Biochemist: Which surface does the binder cover? The target is a bacterial 6-phospho-beta-glucosidase, or part of one, and the binder is a nanobody, both numbered sequentially along the chains shown.

Target: MQALKIAVIGGGSSYTPELIEGIIVRYEQLPVTELALVDVESGREKVEIIAALTRRMLKHKGLEQVAVSVHFTLDEAIRGASFVLTQLRVGQAGGARRR

Starting nanobody: QVQLQESGGGLVQAGGSLRLSCAASGNTFSINLVGWYRQAPGKERELVASIFSVGVTYYADSVKGRFTISRDNAKNTVYLQMNSLKPEDTAVYYCAASTDQIIVPKNYRKGPFDYWGQGTQVTVSS

Co-folded model of the target and the binder:
């Protein structure tokens, strides 16, 4: 299987599960081998929760072979990545997400 | 459309410090990534540092430990704090912004950056 790593910047975002679901739905066309979630250190709790959720979503779809990693430096997260998904900052007062 | 305006360039002695500012206007809420590039005479433009809207940063090896990129979302401004400056840091520094949600890392020199400032000169004398 050819390596296909996707790094998700801001992996602790509340919108990350929706991105992950979209990747899973397209697995036949885009057979991801690793999902690397990266965030700032202050977001550690959220990104670890999202990583656990991601692993449960993968297990539910029979895709436990897909590695899920958590990073707090960009270099680690993007090493070997085929794509980098960016996200806007979420959840601060006065910084509400816009559609 | 996004407009970028650099400021803070100038002449500084080796070992000194300088802070560049990149003020963004327009559709600033859609900016996912801001980068600082530099181009010295006769050289290709190189990425110096970048910061994602969520705060994750990148630094070129040549500036690690000396330069710090930061973001003030309330002011829509990204800063590049340059300490321990050397003559080889002399260049025109450009601010660049991307609104792309998907980036292909191996093509980063062609850039996810659609918006560029006009540049600010930094000159480091010995």
């Amino acid at each position: 299987m050819q390596a296909l790593k996707i790094a998700v910047i801001g992996g602790g975002s509340s919108y990350t599960p929706e991105l992950i679901e979209g990747i899973i739905v397209r697995y036949e066309q885009l057979p991801v081998t690793e999902l690397a979630l990266v965030d700032v250190e202050s977001g550690r709790e959220k990104v670890e929760i999202i990583a656990a959720l991601t692993r449960r979503m993968l297990k539910h779809k029979g895709l436990e072979q897909v590695a899920v990693s958590v990073h707090f430096t960009l270099d680690e997260a993007i090493r070997g990545a085929s794509f980098v998904l960016t996200q806007l900052r979420v959840g601060q007062a006065g910084g509400a997400r816009r559609r | 459309q996004v407009q970028l305006q650099e400021s803070g360039g100038g002449l500084v002695q080796a070992g000194g410090s300088l802070r560049l500012s990149c003020a963004a206007s327009g559709n600033t809420f859609s900016i996912n990534l801001v980068g600082w590039y530099r181009q010295a005479p006769g050289k290709e433009r190189e990425l110096v540092a970048s910061i994602f809207s969520v705060g994750v940063t990148y630094y070129a090896d040549s500036v690690k430990g000396r330069f710090t990129i930061s973001r003030d979302n309330a002011k829509n401004t990204v800063y590049l704090q340059m300490n321990s400056l050397k003559p080889e840091d002399t260049a025109v520094y450009y601010c660049a912004a991307s609104t792309d949600q998907i980036i292909v890392p191996k093509n980063y020199r062609k850039g996810p950056f659609d918006y560029w400032g006009q540049g600010t000169q930094v000159t480091v004398s010995s």

Structural biologist: It covers the target's Phe83–Thr86 strand and a neighboring hydrophobic patch around Ile9 and Leu74. The binder's CDR3 pairs with the strand, while CDR2 rests on the patch. All structures and outcomes here are predicted, not measured.

Biochemist: What does Asn32Asp + Phe52Leu + Ser53Thr + Val56Gln do to the binder?

Structural biologist: The predicted effect is strongly negative, with no reliable pose. Originally Asn32 hydrogen-bonds to target Thr86, while Phe52 and Val56 cover target Ile9 and Leu74. Shrinking one hydrophobic side chain and making the other polar may undermine that cover.

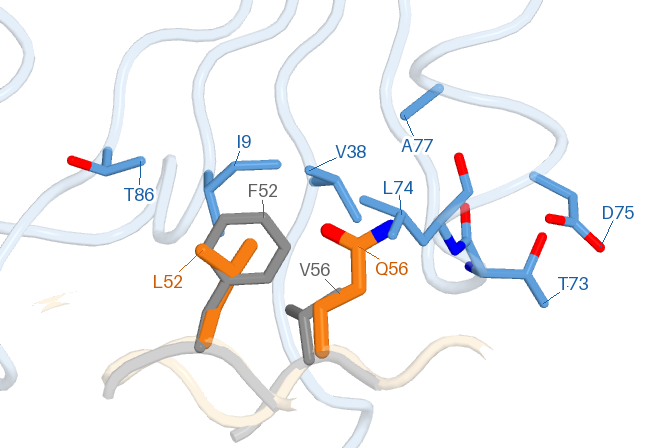
Val56Gln and Phe52Leu overlaid on the earlier pose near target Ile9 and Leu74, with old side chains gray, new ones orange and target residues blue. Only one of the repeated predictions is pictured each time, with dashes for its possible hydrogen bonds; the description keeps to bonds found in a majority of the models.

Biochemist: And Phe52Met + Gly55Lys + Val104Tyr?

Structural biologist: It comes out far behind, again without a dependable pose. Gly55 and Val104 only graze the target, so losing the Phe52 ring is one suspect, though the added bulk could also interfere.

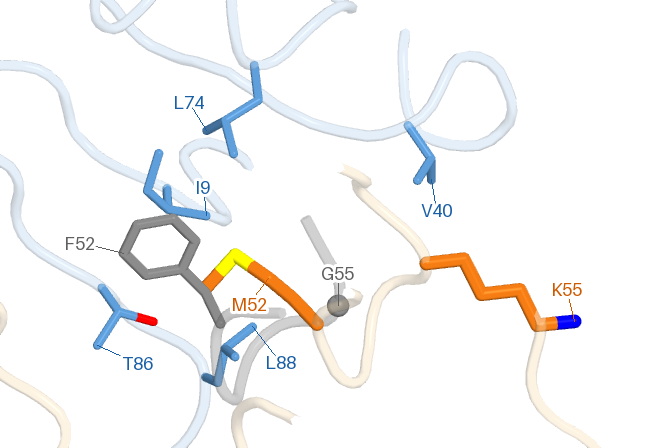
Phe52Met and Gly55Lys near target Ile9, Val40 and Leu74.

Biochemist: What about Gln101Gly + Val104Arg + Pro105Val + Tyr108Phe, all in CDR3?

Structural biologist: That is superior by the score and becomes the parent sequence. Gly101 keeps the backbone bonds to target Thr86. Val105, which has the amide hydrogen proline lacks, gains a backbone bond to target Ser82. Arg104 now lies against target Phe83, and Phe108 reaches target Leu74 and Ile78. Longer strand pairing and added hydrophobic contact plausibly both help.

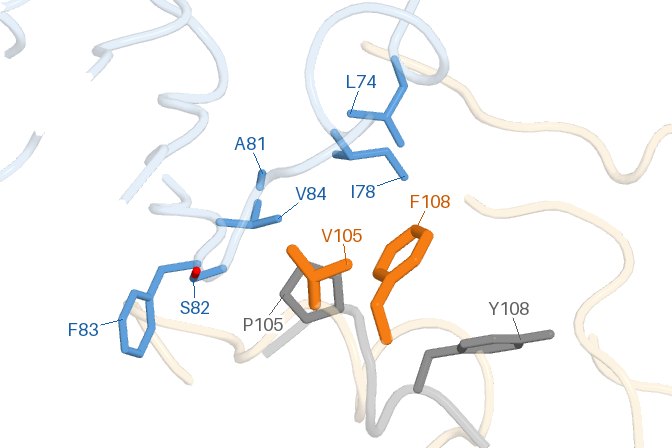
Pro105Val and Tyr108Phe near target Leu74, Ile78 and Ser82.

Biochemist: How does Asn32Met + Phe52Leu fare?

Structural biologist: It is inferior to the parent sequence. Met32 still touches target Thr86 but loses the hydrogen bond. Phe52 spans target Ile9, Leu74, Val84 and Thr86, whereas leucine reaches only Ile9, probably leaving the patch underfilled.

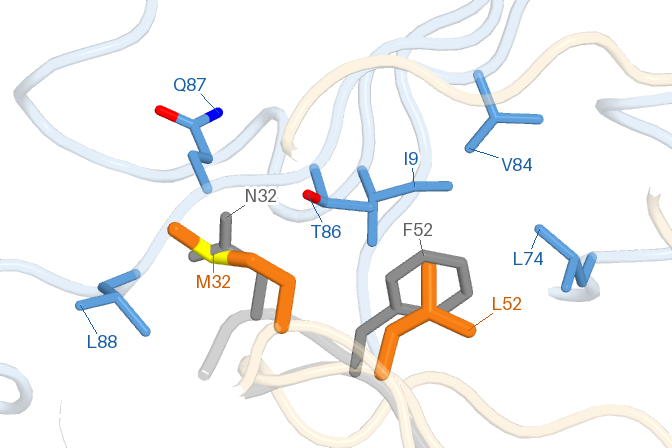
Phe52Leu and Asn32Met near target Ile9 and Thr86.

Biochemist: And Thr28Lys + Phe29Lys + Phe52Trp?

Structural biologist: The predicted effect is negative. Tryptophan keeps phenylalanine's partners, but neither lysine finds a steady contact, and the binder's Asn32 and Asp100 lose hydrogen bonds to target Thr86. The larger ring or the altered CDR1 may shift the fit.

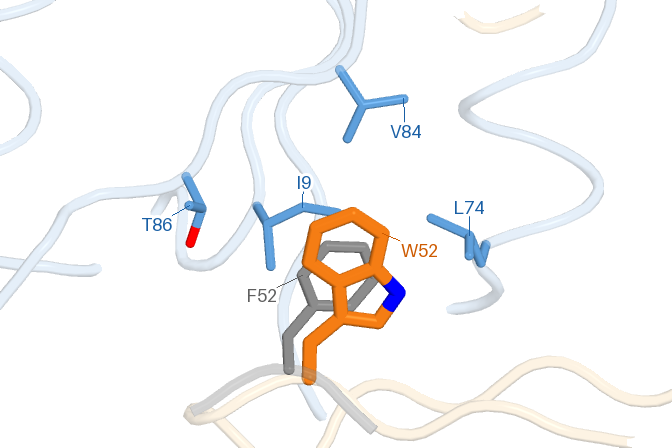
Phe52Trp among target Ile9, Leu74, Val84 and Thr86.

Biochemist: What happens with Phe29Tyr + Gly55Asp?

Structural biologist: The prediction is essentially level, so the parent sequence stays. Position 29 gives up a glancing contact with target Ala96, and 55 still just brushes target Val40. Both appear peripheral.

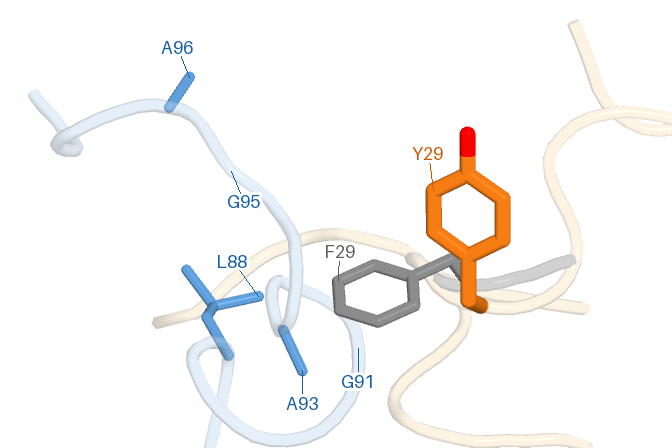
Phe29Tyr near target Leu88 and Ala96.

Biochemist: Ile31His + Phe52Thr + Tyr58Asp + Gly101Phe?

Structural biologist: That falls far behind, and no pose is trustworthy. It removes two aromatic rings from target Leu74 and puts a negative charge at 58, which borders target Asp75. Either could hurt.

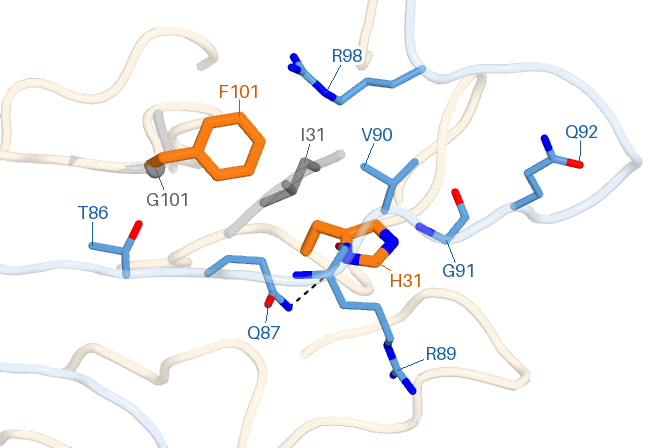
Gly101Phe and Ile31His near target Thr86 and Arg89.

Biochemist: What does Asp100Gly + Arg109Asp + Gly111Asp give?

Structural biologist: A large negative effect in the prediction. Gly100 retains the backbone bond to target Thr86, and position 109 loses only a faint contact with target Ile78. The contacts don't explain so large a drop.

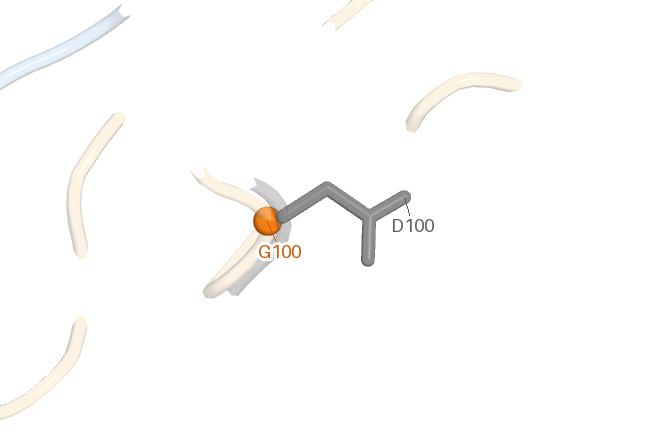
Asp100Gly, with no target residue close enough to be drawn.

Biochemist: And Phe52Leu + Asp100Ser + Gly101Val + Arg104Met?

Structural biologist: It is far inferior by the score and has no reliable pose. Removing the Phe52 ring while changing three residues along the target's strand may disturb both footholds at once.

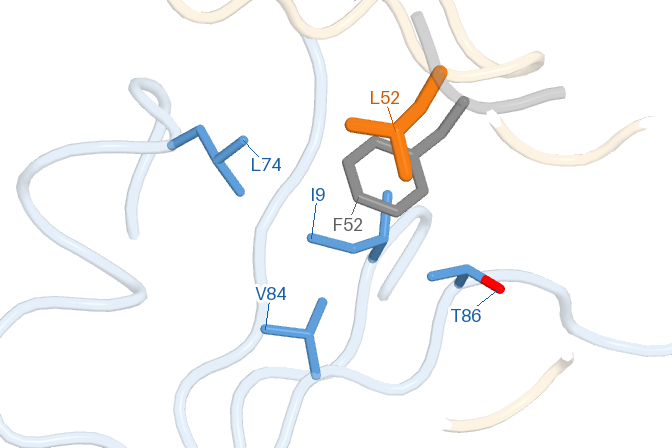
Phe52Leu beside target Ile9, Leu74, Val84 and Thr86.

Biochemist: How about Phe29Tyr + Phe52Tyr + Thr57Ile?

Structural biologist: It comes out behind. Tyr52 keeps the same partners, Ile57 still skims target Leu74, and Tyr29 grazes target Leu88 and Gln92. Since Tyr29 seemed tolerated earlier, a hydroxyl in the hydrophobic patch may be the cost, though Ile57 cannot be excluded.

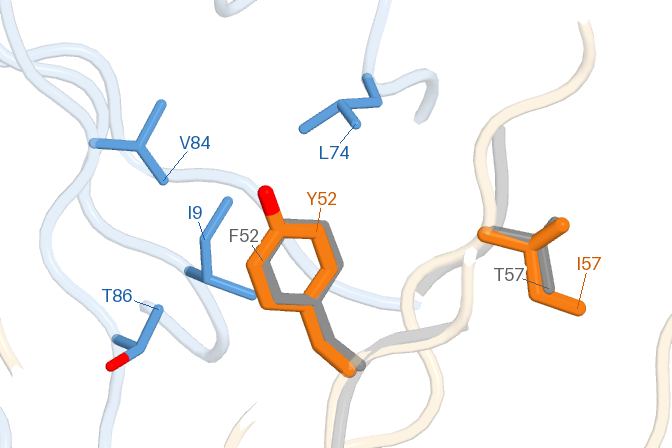
Phe52Tyr and Thr57Ile near target Ile9 and Leu74.

Biochemist: What of Asn32Met + Arg109Tyr + Lys110Arg?

Structural biologist: The predicted effect is positive, and this is the new parent sequence. Met32 trades the hydrogen bond for broader contact across target Thr86, Gln87 and Leu88. Tyr109 brushes target Ile78, and Arg110 makes no lasting contact. This suggests that Phe52Leu was the liability in its earlier pairing with Met32.

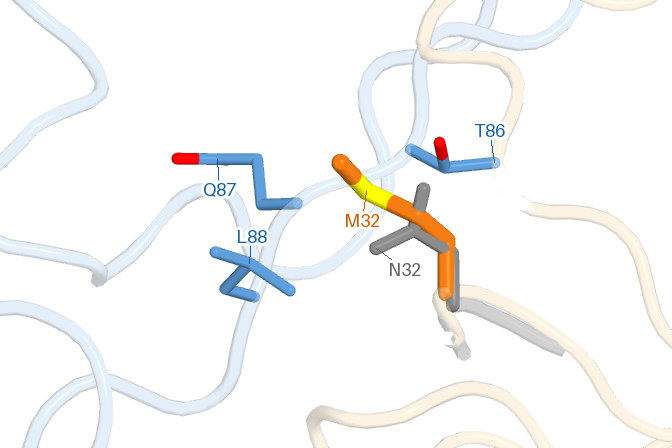
Asn32Met beside target Thr86, Gln87 and Leu88.

Biochemist: Then Ser30Asp + Phe52Ile + Ile103Tyr?

Structural biologist: It lands far behind, with no credible pose. In the parent sequence, Ile103 pairs its backbone with target Val84 and, like Phe52, leans on Thr86. Reshaping both side chains may spoil that shared fit.

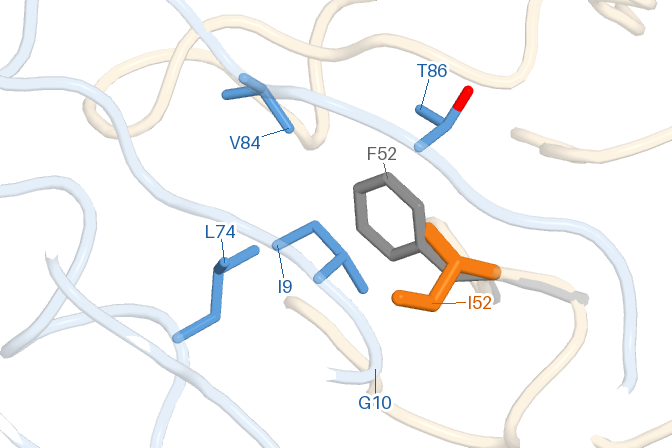
Phe52Ile overlaid on the earlier pose near target Ile9, Val84 and Thr86.

Biochemist: And Met32Asn + Ser98Thr + Arg104Val + Phe108Tyr?

Structural biologist: This step is inferior by the score. Asn32 gives up target Gln87 and Leu88, Tyr108 loses target Leu74, and the binder's Ser53 loses a hydrogen bond to target Arg89's backbone. Val104 still meets target Phe83, so reduced packing at 32 and 108 is a likelier cause.

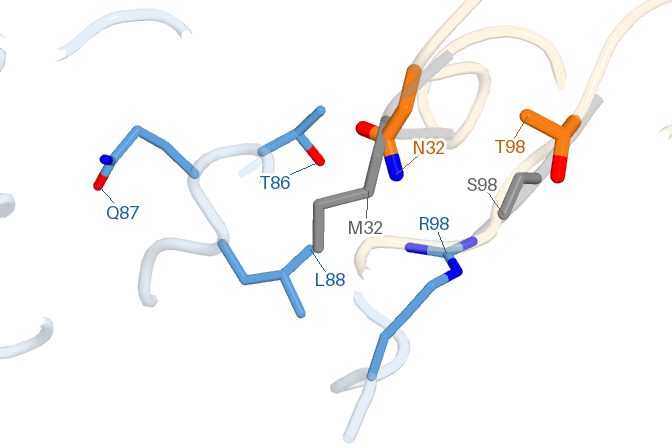
Met32Asn and Ser98Thr near target Thr86, Leu88 and Arg98.

Biochemist: What about Ile102Gly + Arg104Lys?

Structural biologist: The predicted effect is sharply negative, leaving no dependable pose. Ile102 rests on target Leu85, and Arg104 on target Phe83. Glycine removes a hydrophobic side chain and may loosen the strand, while lysine lacks arginine's flat end.

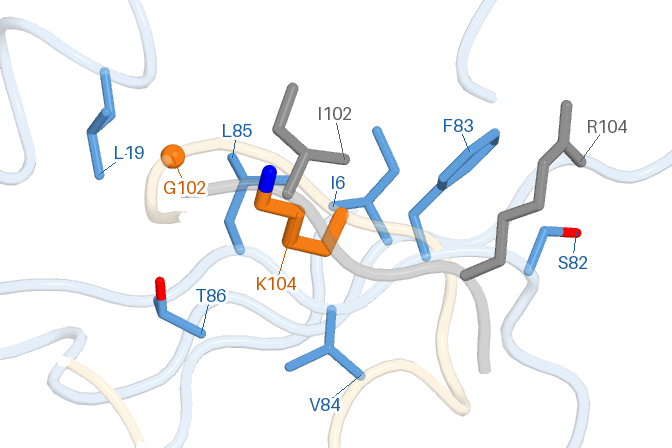
Ile102Gly and Arg104Lys overlaid on the earlier pose near target Phe83 and Leu85.

Biochemist: And Lys106Pro + Pro112Ala?

Structural biologist: It comes out ahead and becomes the parent sequence. Pro106 only grazes target Ser82, Ala112 has no steady partner, and the Ser53 bond to target Arg89 disappears. Contacts don't account for the gain; a better-shaped CDR3 is one possibility.

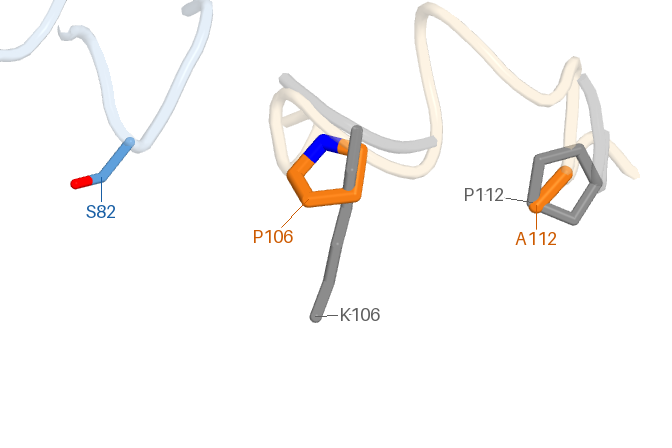
Lys106Pro and Pro112Ala, with target Ser82.

Biochemist: What does Gly55Lys + Tyr59Asp + Val105Gln do?

Structural biologist: It is markedly inferior, with no reliable pose. Val105 nestles among target Ile78, Ala81, Ser82 and Phe83, a largely nonpolar spot that may suit glutamine poorly. Asp59 might also repel target Asp75.

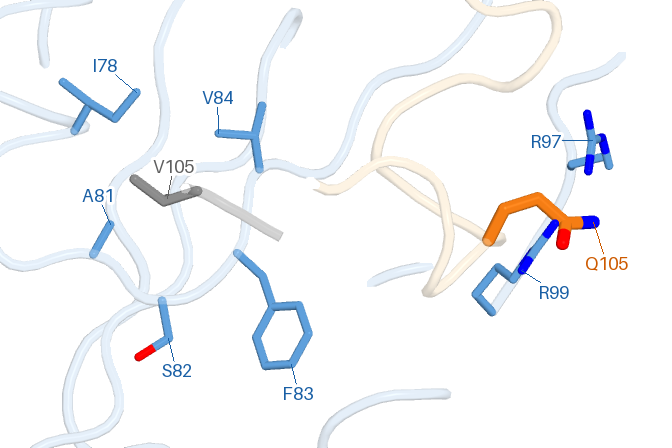
Val105Gln overlaid on the earlier pose near target Ile78, Ala81 and Phe83.

Biochemist: And Gly55Tyr + Tyr58Val + Arg104Leu?

Structural biologist: That trails far behind in the prediction, also without a credible pose. Tyr58 covers target Leu74, which valine may be too short to reach, but the other mutations could contribute.

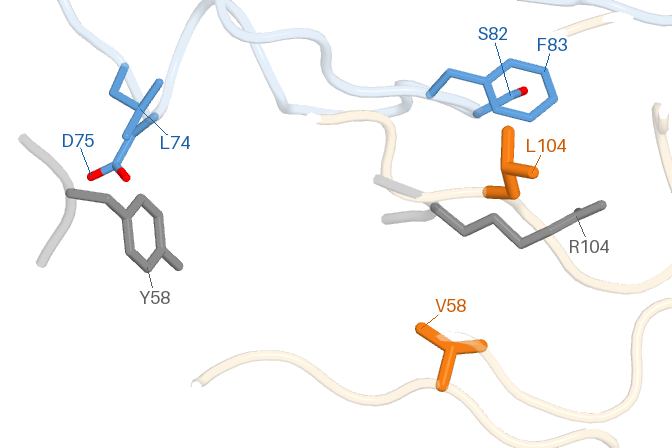
Arg104Leu and Tyr58Val near target Phe83 and Leu74.

Biochemist: Which design is best overall?

Structural biologist: The one carrying Asn32Met + Gln101Gly + Val104Arg + Pro105Val + Lys106Pro + Tyr108Phe + Arg109Tyr + Lys110Arg + Pro112Ala. It is far ahead of the start in the prediction, with a confidently modelled interface.

Final nanobody: QVQLQESGGGLVQAGGSLRLSCAASGNTFSIMLVGWYRQAPGKERELVASIFSVGVTYYADSVKGRFTISRDNAKNTVYLQMNSLKPEDTAVYYCAASTDGIIRVPNFYRGAFDYWGQGTQVTVSS

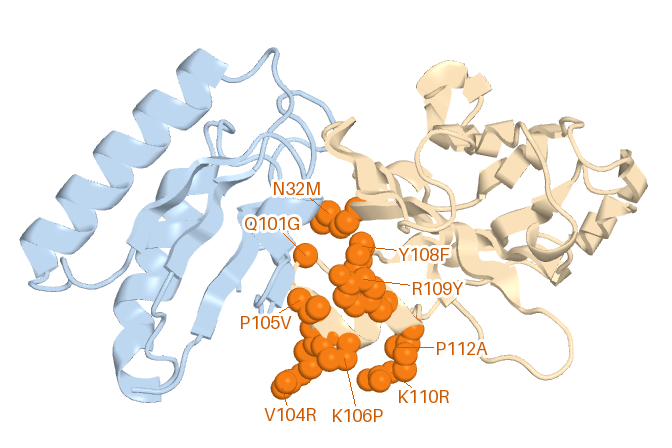
The final complex, with the target pale blue, the binder pale orange and side chains differing from the start as orange spheres.

Biochemist: So what does this target want from a binder?

Structural biologist: The predictions favor a CDR3 whose positions 101, 103 and 105 pair backbones with target Thr86, Val84 and Ser82, with Ile102 against Leu85 and Arg104 against Phe83. They favor hydrophobic cover of target Ile9, Leu74 and Ile78 by the binder's Phe52, Val54, Val56, Tyr58, Val105, Phe108 and Tyr109. At the edges, binder Met32 reaches target Leu88, and binder Lys64 forms a salt bridge with target Asp75.

They argue against replacing Phe52, since every variant that does so falls behind, and against polar groups on the hydrophobic patch, acids near target Asp75 and glycine at binder position 102. Because mutations always come in groups, each single-position preference remains an inference.